Researcher: The target is bacterial aminoacrylate peracid reductase: MERLNKSHRMSQIVMHGDTIYLAGQVCKDDTQDMKGQTQSVLDKIDAHLESVGSNKSKLLMVQIFVSDMSLVGQMNEVWDAWVDQNDPPARACVQAPFARPELLVEMVATAAI

The starting antibody Fv is: VH: EVQLVQSGAEVKKPGSSVKVSCKASGGYTHALVISWVRQAPGQGLEWMGVIDATKGTTNYAQKFQGRVTITADESTSTAYMELSSLRSEDTAVYYCARLYLPFAQLDSWGQGTLVTVSS VL: NFMLTQPHSVSESPGKTVTISCTRSSGSIRGSYVQWYQQRPGSAPTTVIYEDRSRPSGVPDRFSGSIDSSSNSASLTISGLKTEDEADYYCQSYDSSTGNLVFGGGTKLTVL

Predicted complex (target, then binder):
Amino acid sequence: MERLNKSHRMSQIVMHGDTIYLAGQVCKDDTQDMKGQTQSVLDKIDAHLESVGSNKSKLLMVQIFVSDMSLVGQMNEVWDAWVDQNDPPARACVQAPFARPELLVEMVATAAI
Amino acid sequence: EVQLVQSGAEVKKPGSSVKVSCKASGGYTHALVISWVRQAPGQGLEWMGVIDATKGTTNYAQKFQGRVTITADESTSTAYMELSSLRSEDTAVYYCARLYLPFAQLDSWGQGTLVTVSS
Amino acid sequence: NFMLTQPHSVSESPGKTVTISCTRSSGSIRGSYVQWYQQRPGSAPTTVIYEDRSRPSGVPDRFSGSIDSSSNSASLTISGLKTEDEADYYCQSYDSSTGNLVFGGGTKLTVL
Repeated sequence: MERLNKSHRMSQIVMHGDTIYLAGQVCKDDTQDMKGQTQSVLDKIDAHLESVGSNKSKLLMVQIFVSDMSLVGQMNEVWDAWVDQNDPPARACVQAPFARPELLVEMVATAAI
Repeated sequence: EVQLVQSGAEVKKPGSSVKVSCKASGGYTHALVISWVRQAPGQGLEWMGVIDATKGTTNYAQKFQGRVTITADESTSTAYMELSSLRSEDTAVYYCARLYLPFAQLDSWGQGTLVTVSS
Repeated sequence: NFMLTQPHSVSESPGKTVTISCTRSSGSIRGSYVQWYQQRPGSAPTTVIYEDRSRPSGVPDRFSGSIDSSSNSASLTISGLKTEDEADYYCQSYDSSTGNLVFGGGTKLTVL
């Protein structure tokens, strides 16, 4: 089992067997609207997977949390442009409040190596 | 945690070259990205360049372009930095550090290698 | 290309709080993550803050990081200063236009 980029509270990446678990990803700039925040989250997922030799075509599950269900269409527009159309992951999208009110979206991803 | 161990101190004459090694061990050592940073006596940190060992790609700070060559051997988890045409101003401690790409963070540092350039 | 500017030195008494600034010269401070490194004399740097405000395992919670968009700066705040905090501190960010890491000039913290 490998743990990468550990803080006092969590690891950014945990690898067990052939499965990669990413910490929940939120945007870099929380002043952006839902499309901007979604793009930032997806870019971070790409970067985390690449850092361990994986990619989005190997995603298994993505749990999506949004602060406001009325914004799901905007999130999906960015998601649909990004996702591997041949090898899409399992996905769930639900509403949840976040620790910081500026956050509109968070994603929890698992992937294969 | 990954650990980076560098080759020992070197004394060089002006006009020569130096090659410093940086071996990664412990923790996750696959797909390493290694950056090189130097520090002249009493001075700040100066970024020199980076290698992504898996992609075989490099990027060098403009100041060192043409004098620095950064390479890696994935089979030994070792990176190398070679600096040519040495001058007295190149006297410094040279660090390797692992770059965590998602944040562009240097999350593990080697112990440093003192390179002294004197006639 | 941008620069990160830090004060050359700061000092404060044990038990007090110090803040070290890191101002970005062009482009938004929010455009890249800011890391903070501590370097004691004769030692390699170590991370005390990454991803703007996160602490690596083993770094005490009296170290904190923050971002201020209005002044285009990052800050490292150290509360409850201890004599062992006396060190040089560097901020670092990433310039996506060049692919370079950018360091601030460093700040010498003296604990009197």

Where do they meet?

Modeller: The heavy chain covers the target's helix around His48 and strand residues such as Leu4 and Met15. The light chain reaches Lys44 and the loop around Lys28, and both chains meet Asn5. Antibody residues carry H: or L:, target residues have no prefix, and numbering is sequential along each chain. All structures and binding outcomes here are predicted, not measured.

Researcher: What does H:Ala31 to Val do in CDR-H1?

Modeller: It ranks better and becomes the parent sequence, on which further replacements are made. Alanine only grazes Ser51, whereas valine rests against Ser51 and Val52, probably filling space beside the helix.

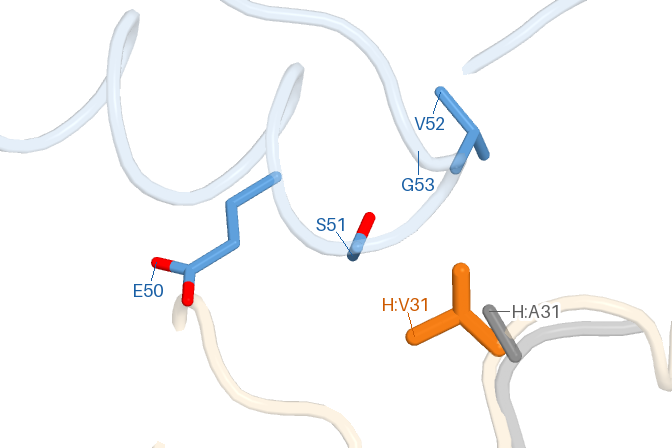
H:Ala31 to Val, with the old side chain gray, the new one orange, and target residues including Ser51 and Val52 blue. Only one of the repeated predictions is pictured each time, with dashes for its possible hydrogen bonds; a bond that most other predictions lack is treated as absent in the text.

Researcher: And H:Phe103 to Asp in CDR-H3, with L:Tyr33 to Phe in CDR-L1?

Modeller: Predicted affinity falls sharply. H:Phe103 lies against Asn5, Gln12 and His48, while aspartate merely brushes Asn5. L:Phe33 keeps Lys28 but, lacking the hydroxyl, loses the hydrogen bond and packing with Lys44. Either replacement could be responsible.

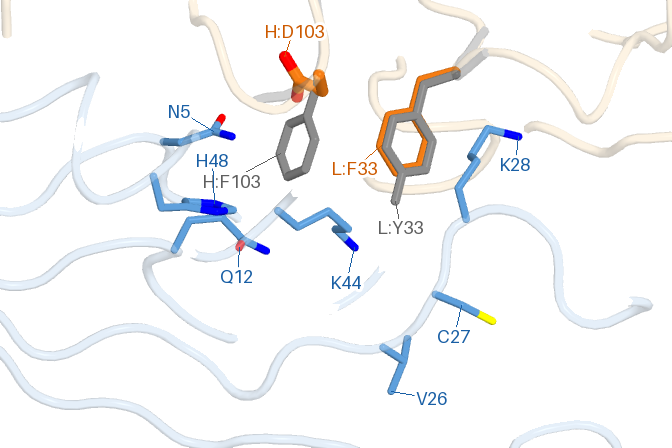
H:Phe103 to Asp and L:Tyr33 to Phe, with Asn5, Gln12, Lys28, Lys44 and His48.

Researcher: What about H:Tyr28 to Met in CDR-H1?

Modeller: This mutant underperforms in silico. Methionine still covers Leu4, Met15 and Val52, and adds Glu2, but loses tyrosine's hydrogen bond to the Val52 backbone. Hydrophobic contact alone seems an incomplete substitute.

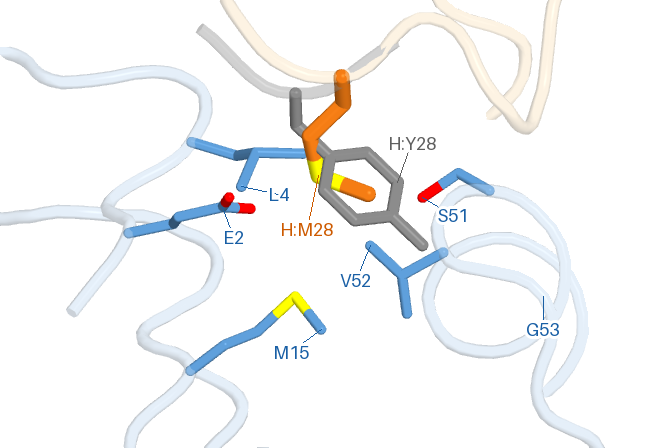
H:Tyr28 to Met, with Glu2, Leu4, Met15 and Val52.

Researcher: How does H:Val31 to Met fare alongside L:Tyr33 to Asp?

Modeller: The pair ranks worse. Methionine shifts from Ser51 and Val52 to Val52 and Gly53. Aspartate gives up tyrosine's hydrogen bond to Lys44 and scarcely reaches Lys28. That loss is a plausible cause, though the effects are not separated.

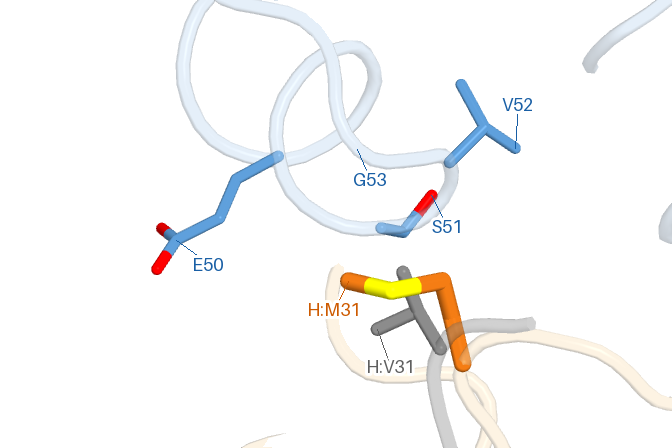
H:Val31 to Met, with Ser51, Val52 and Gly53.

Researcher: And H:Pro102 to Ser in CDR-H3?

Modeller: Predicted binding is reduced. Serine retains Ala47 and His48, even hydrogen bonding to the latter, but loses Ser51. The bond from L:Tyr50 to Asn5 also disappears. Proline's rigid ring may help shape the loop.

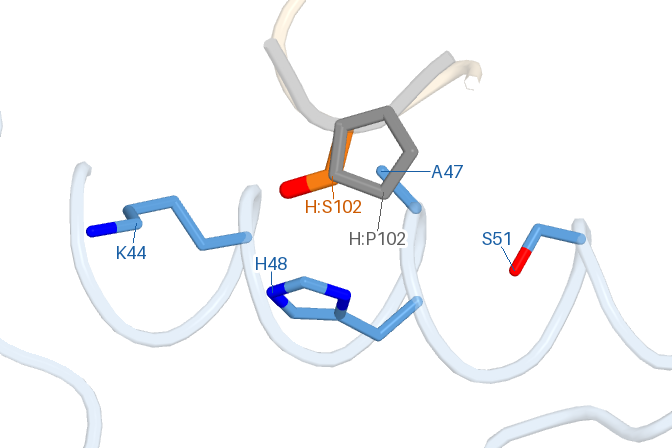
H:Pro102 to Ser, with Ala47, His48 and Ser51.

Researcher: What follows from H:Asp52 to His in CDR-H2, with L:Ser54 to Thr in CDR-L2?

Modeller: Predicted affinity rises, and both join the parent sequence. Aspartate sits near the similarly negative Glu50, so histidine may relieve repulsion, although it makes no stable contact in this mutant. Threonine skims Ser7, where serine has no lasting contact. H:Leu101 also gains Glu50, while H:Pro102 loses Ser51. Neither replacement can be credited alone.

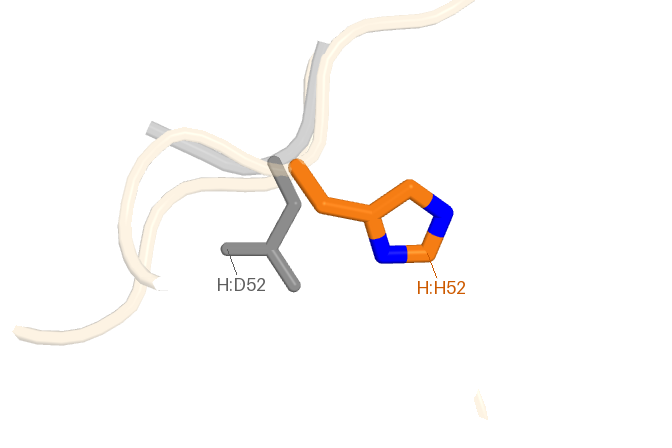
H:Asp52 to His, with no target residue near enough to draw.

Researcher: Then L:Thr54 to Leu?

Modeller: It ranks worse. A faint contact with Ser7 gives way to a faint one with Gln12, which does little to explain the result.

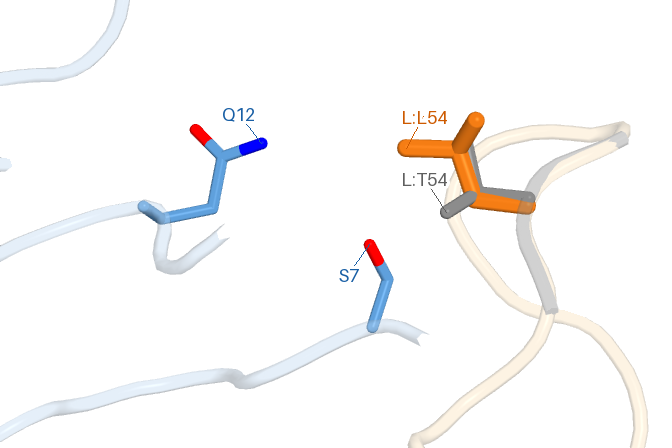
L:Thr54 to Leu, with Ser7 and Gln12.

Researcher: How about L:Glu51 to Tyr in CDR-L2?

Modeller: That is predicted to impair binding. The salt bridge to Lys44 becomes a neutral hydrogen bond, and L:Tyr33 stops packing against that lysine. Lys44 appears to prefer a negative partner here.

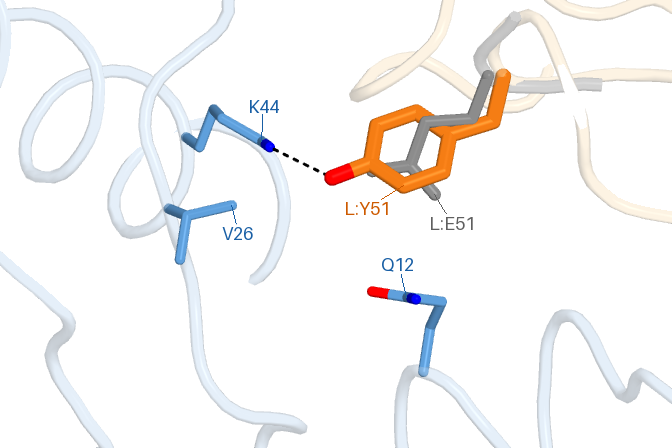
L:Glu51 to Tyr, with Gln12, Val26 and Lys44.

Researcher: And H:Gly27 to Val in CDR-H1, together with H:Phe103 to Leu?

Modeller: This mutant ranks far worse. Valine fits more closely against Glu2, but leucine holds none of phenylalanine's contacts with Asn5, Gln12 and His48. Elsewhere, H:Tyr28 loses Leu4 and H:Val31 loses Val52. Both mutants lacking H:Phe103 fare very poorly, suggesting that its ring matters, though each carries another replacement.

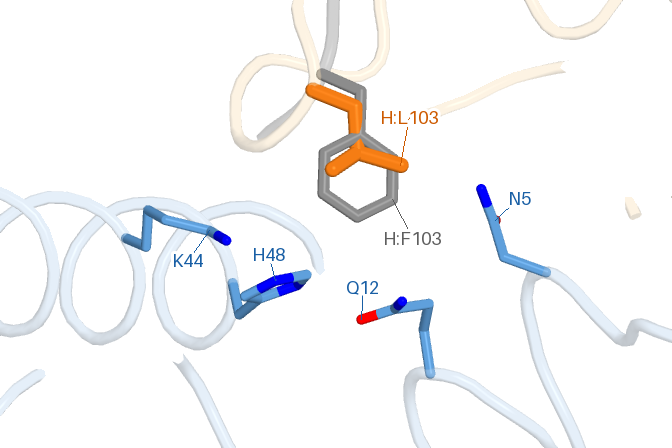
H:Phe103 to Leu, with Asn5, Gln12 and His48.

Researcher: What does H:Tyr28 to Thr do?

Modeller: Predicted affinity falls. Threonine contacts Glu2 and hydrogen bonds to it through its own backbone, but abandons Leu4, Met15 and Val52. It is probably too short to span that hydrophobic patch.

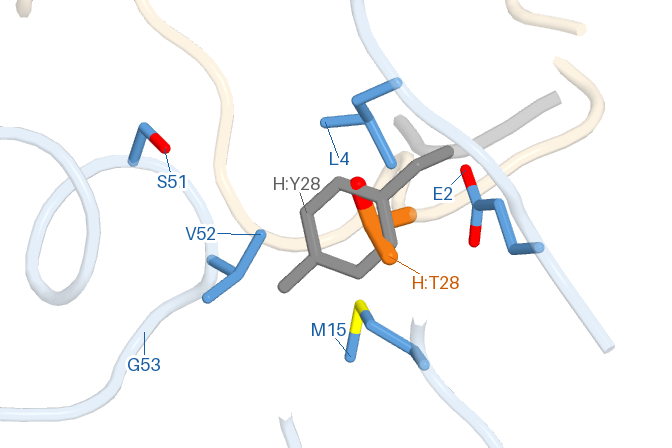
H:Tyr28 to Thr, with Glu2, Leu4, Met15 and Val52.

Researcher: And H:Tyr100 to Phe in CDR-H3?

Modeller: It outperforms the parent sequence in silico and is carried forward. The hydrogen bond to His48 goes with the hydroxyl, but the ring keeps Asn5 and Ile13 and adds Gln12. Perhaps that bond does not repay the cost of stripping water from the hydroxyl.

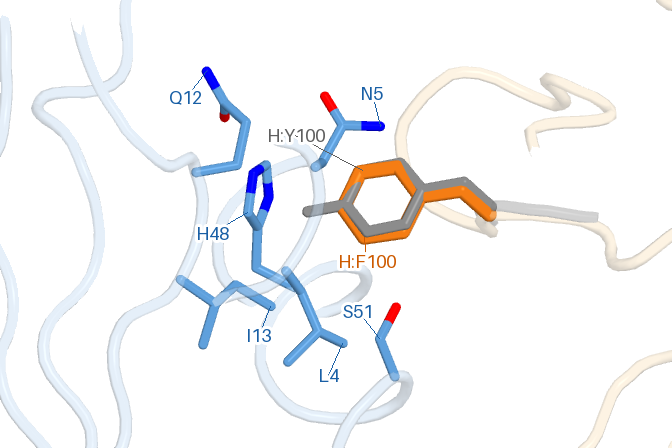
H:Tyr100 to Phe, with Asn5, Gln12, Ile13 and His48.

Researcher: What about H:Leu99 to Thr plus H:Leu101 to Thr, in the same loop?

Modeller: Together they underperform in silico. Neither residue at H:99 engages the target steadily. At H:101, leucine's packing against Glu50 gives way to glancing contacts with Ala47 and Ser51. A hydrogen bond from H:His52 to Glu50, present in the current parent sequence, also goes, so a looser fit around Glu50 may contribute.

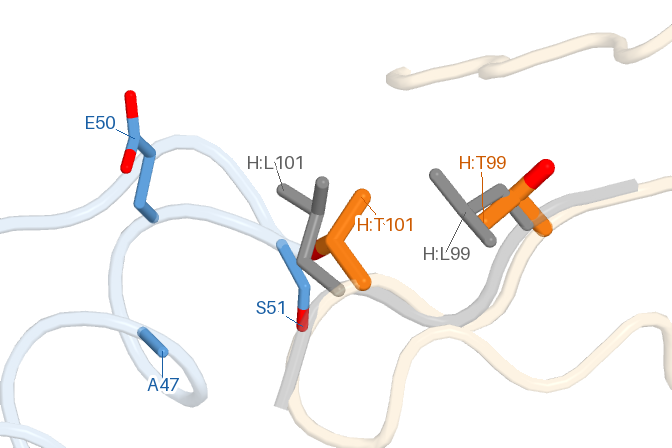
H:Leu99 to Thr and H:Leu101 to Thr, with Ala47, Glu50 and Ser51.

Researcher: How does L:Ser57 to Leu fare in CDR-L2?

Modeller: Predicted binding is essentially unchanged. Packing moves from Lys6 and Ser7 to Ser7 and His8. The hydrogen bond with Lys6 joins the two backbones and survives, which may explain the tolerance.

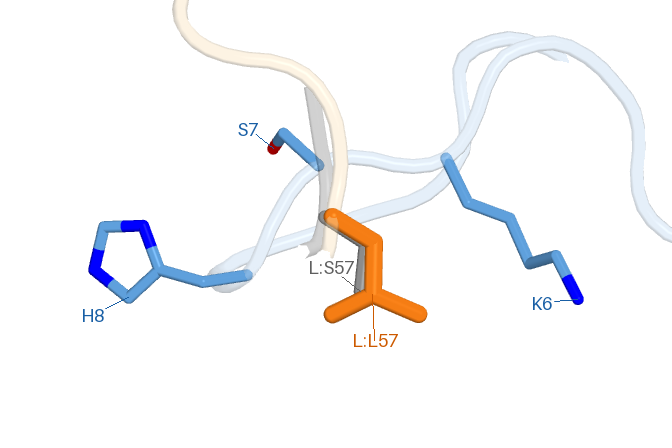
L:Ser57 to Leu, with Lys6, Ser7 and His8.

Researcher: And L:Gly31 to Glu in CDR-L1?

Modeller: It ranks about the same. Both residues only graze Lys28, and glutamate forms no salt bridge despite its opposite charge.

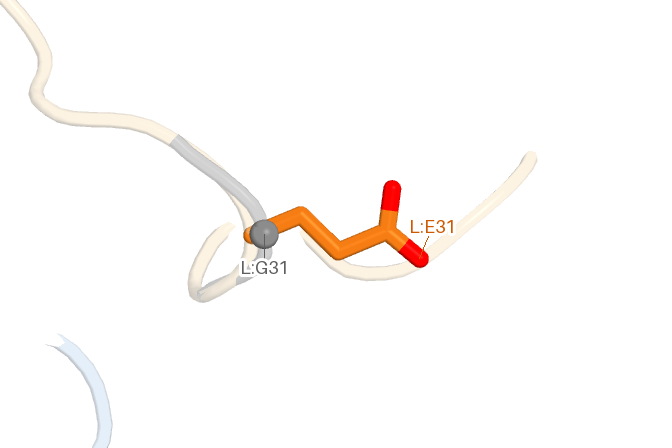
L:Gly31 to Glu, with no target residue near enough to draw.

Researcher: What about L:Arg55 to Gln in CDR-L2?

Modeller: Predicted affinity holds roughly level. Either side chain just brushes Ser7 and His8, so the charge seems to contribute little.

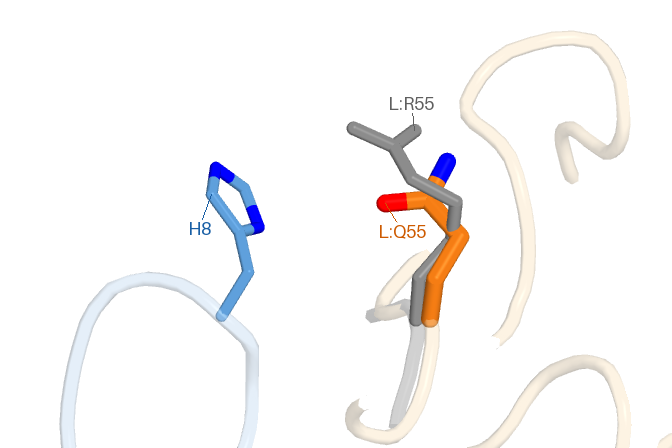
L:Arg55 to Gln, with His8.

Researcher: And H:Val31 to Tyr, with L:Arg53 to Glu in CDR-L2?

Modeller: The mutant ranks about level with the parent sequence, which stays. Tyrosine keeps Val52 and trades Ser51 for Gly53, while H:Phe103 loses His48. Glutamate removes a positive charge near Arg100 but finds no stable partner. The effects might cancel, or both might be small.

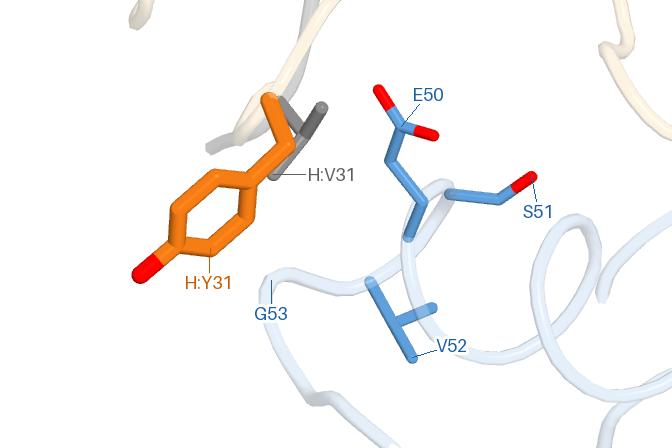
H:Val31 to Tyr, with Ser51, Val52 and Gly53.

Researcher: Which design ranks best overall?

Modeller: The one combining H:Ala31 to Val, H:Asp52 to His, L:Ser54 to Thr and H:Tyr100 to Phe. It ranks far better than the start, and its interface is predicted with confidence.

Its sequence is: VH: EVQLVQSGAEVKKPGSSVKVSCKASGGYTHVLVISWVRQAPGQGLEWMGVIHATKGTTNYAQKFQGRVTITADESTSTAYMELSSLRSEDTAVYYCARLFLPFAQLDSWGQGTLVTVSS VL: NFMLTQPHSVSESPGKTVTISCTRSSGSIRGSYVQWYQQRPGSAPTTVIYEDRTRPSGVPDRFSGSIDSSSNSASLTISGLKTEDEADYYCQSYDSSTGNLVFGGGTKLTVL

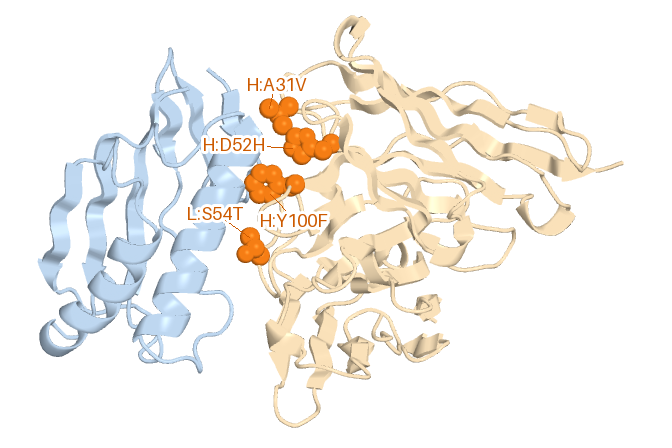
The whole complex, with the target pale blue, the binder pale orange, and side chains differing from the start as orange spheres.

Researcher: What does this target want from a binder?

Modeller: The predictions favor aromatic rings at the heart of the interface: tyrosine at H:28 to cover Leu4 and Met15 and bond to the Val52 backbone, and phenylalanine at H:100 against Asn5, Gln12 and Ile13. Along the helix, they favor valine over alanine at H:31, proline at H:102, and glutamate at L:51 to pair with Lys44.

Paired replacements give less certain support to phenylalanine at H:103, tyrosine at L:33, leucine at H:101, and avoiding an acid at H:52 beside Glu50. L:31, L:55 and L:57 tolerate the replacements tried, whereas leucine is disfavored at L:54. Above all, the predictions argue against trading away the contacting rings or the Lys44 salt bridge, even for a new hydrogen bond.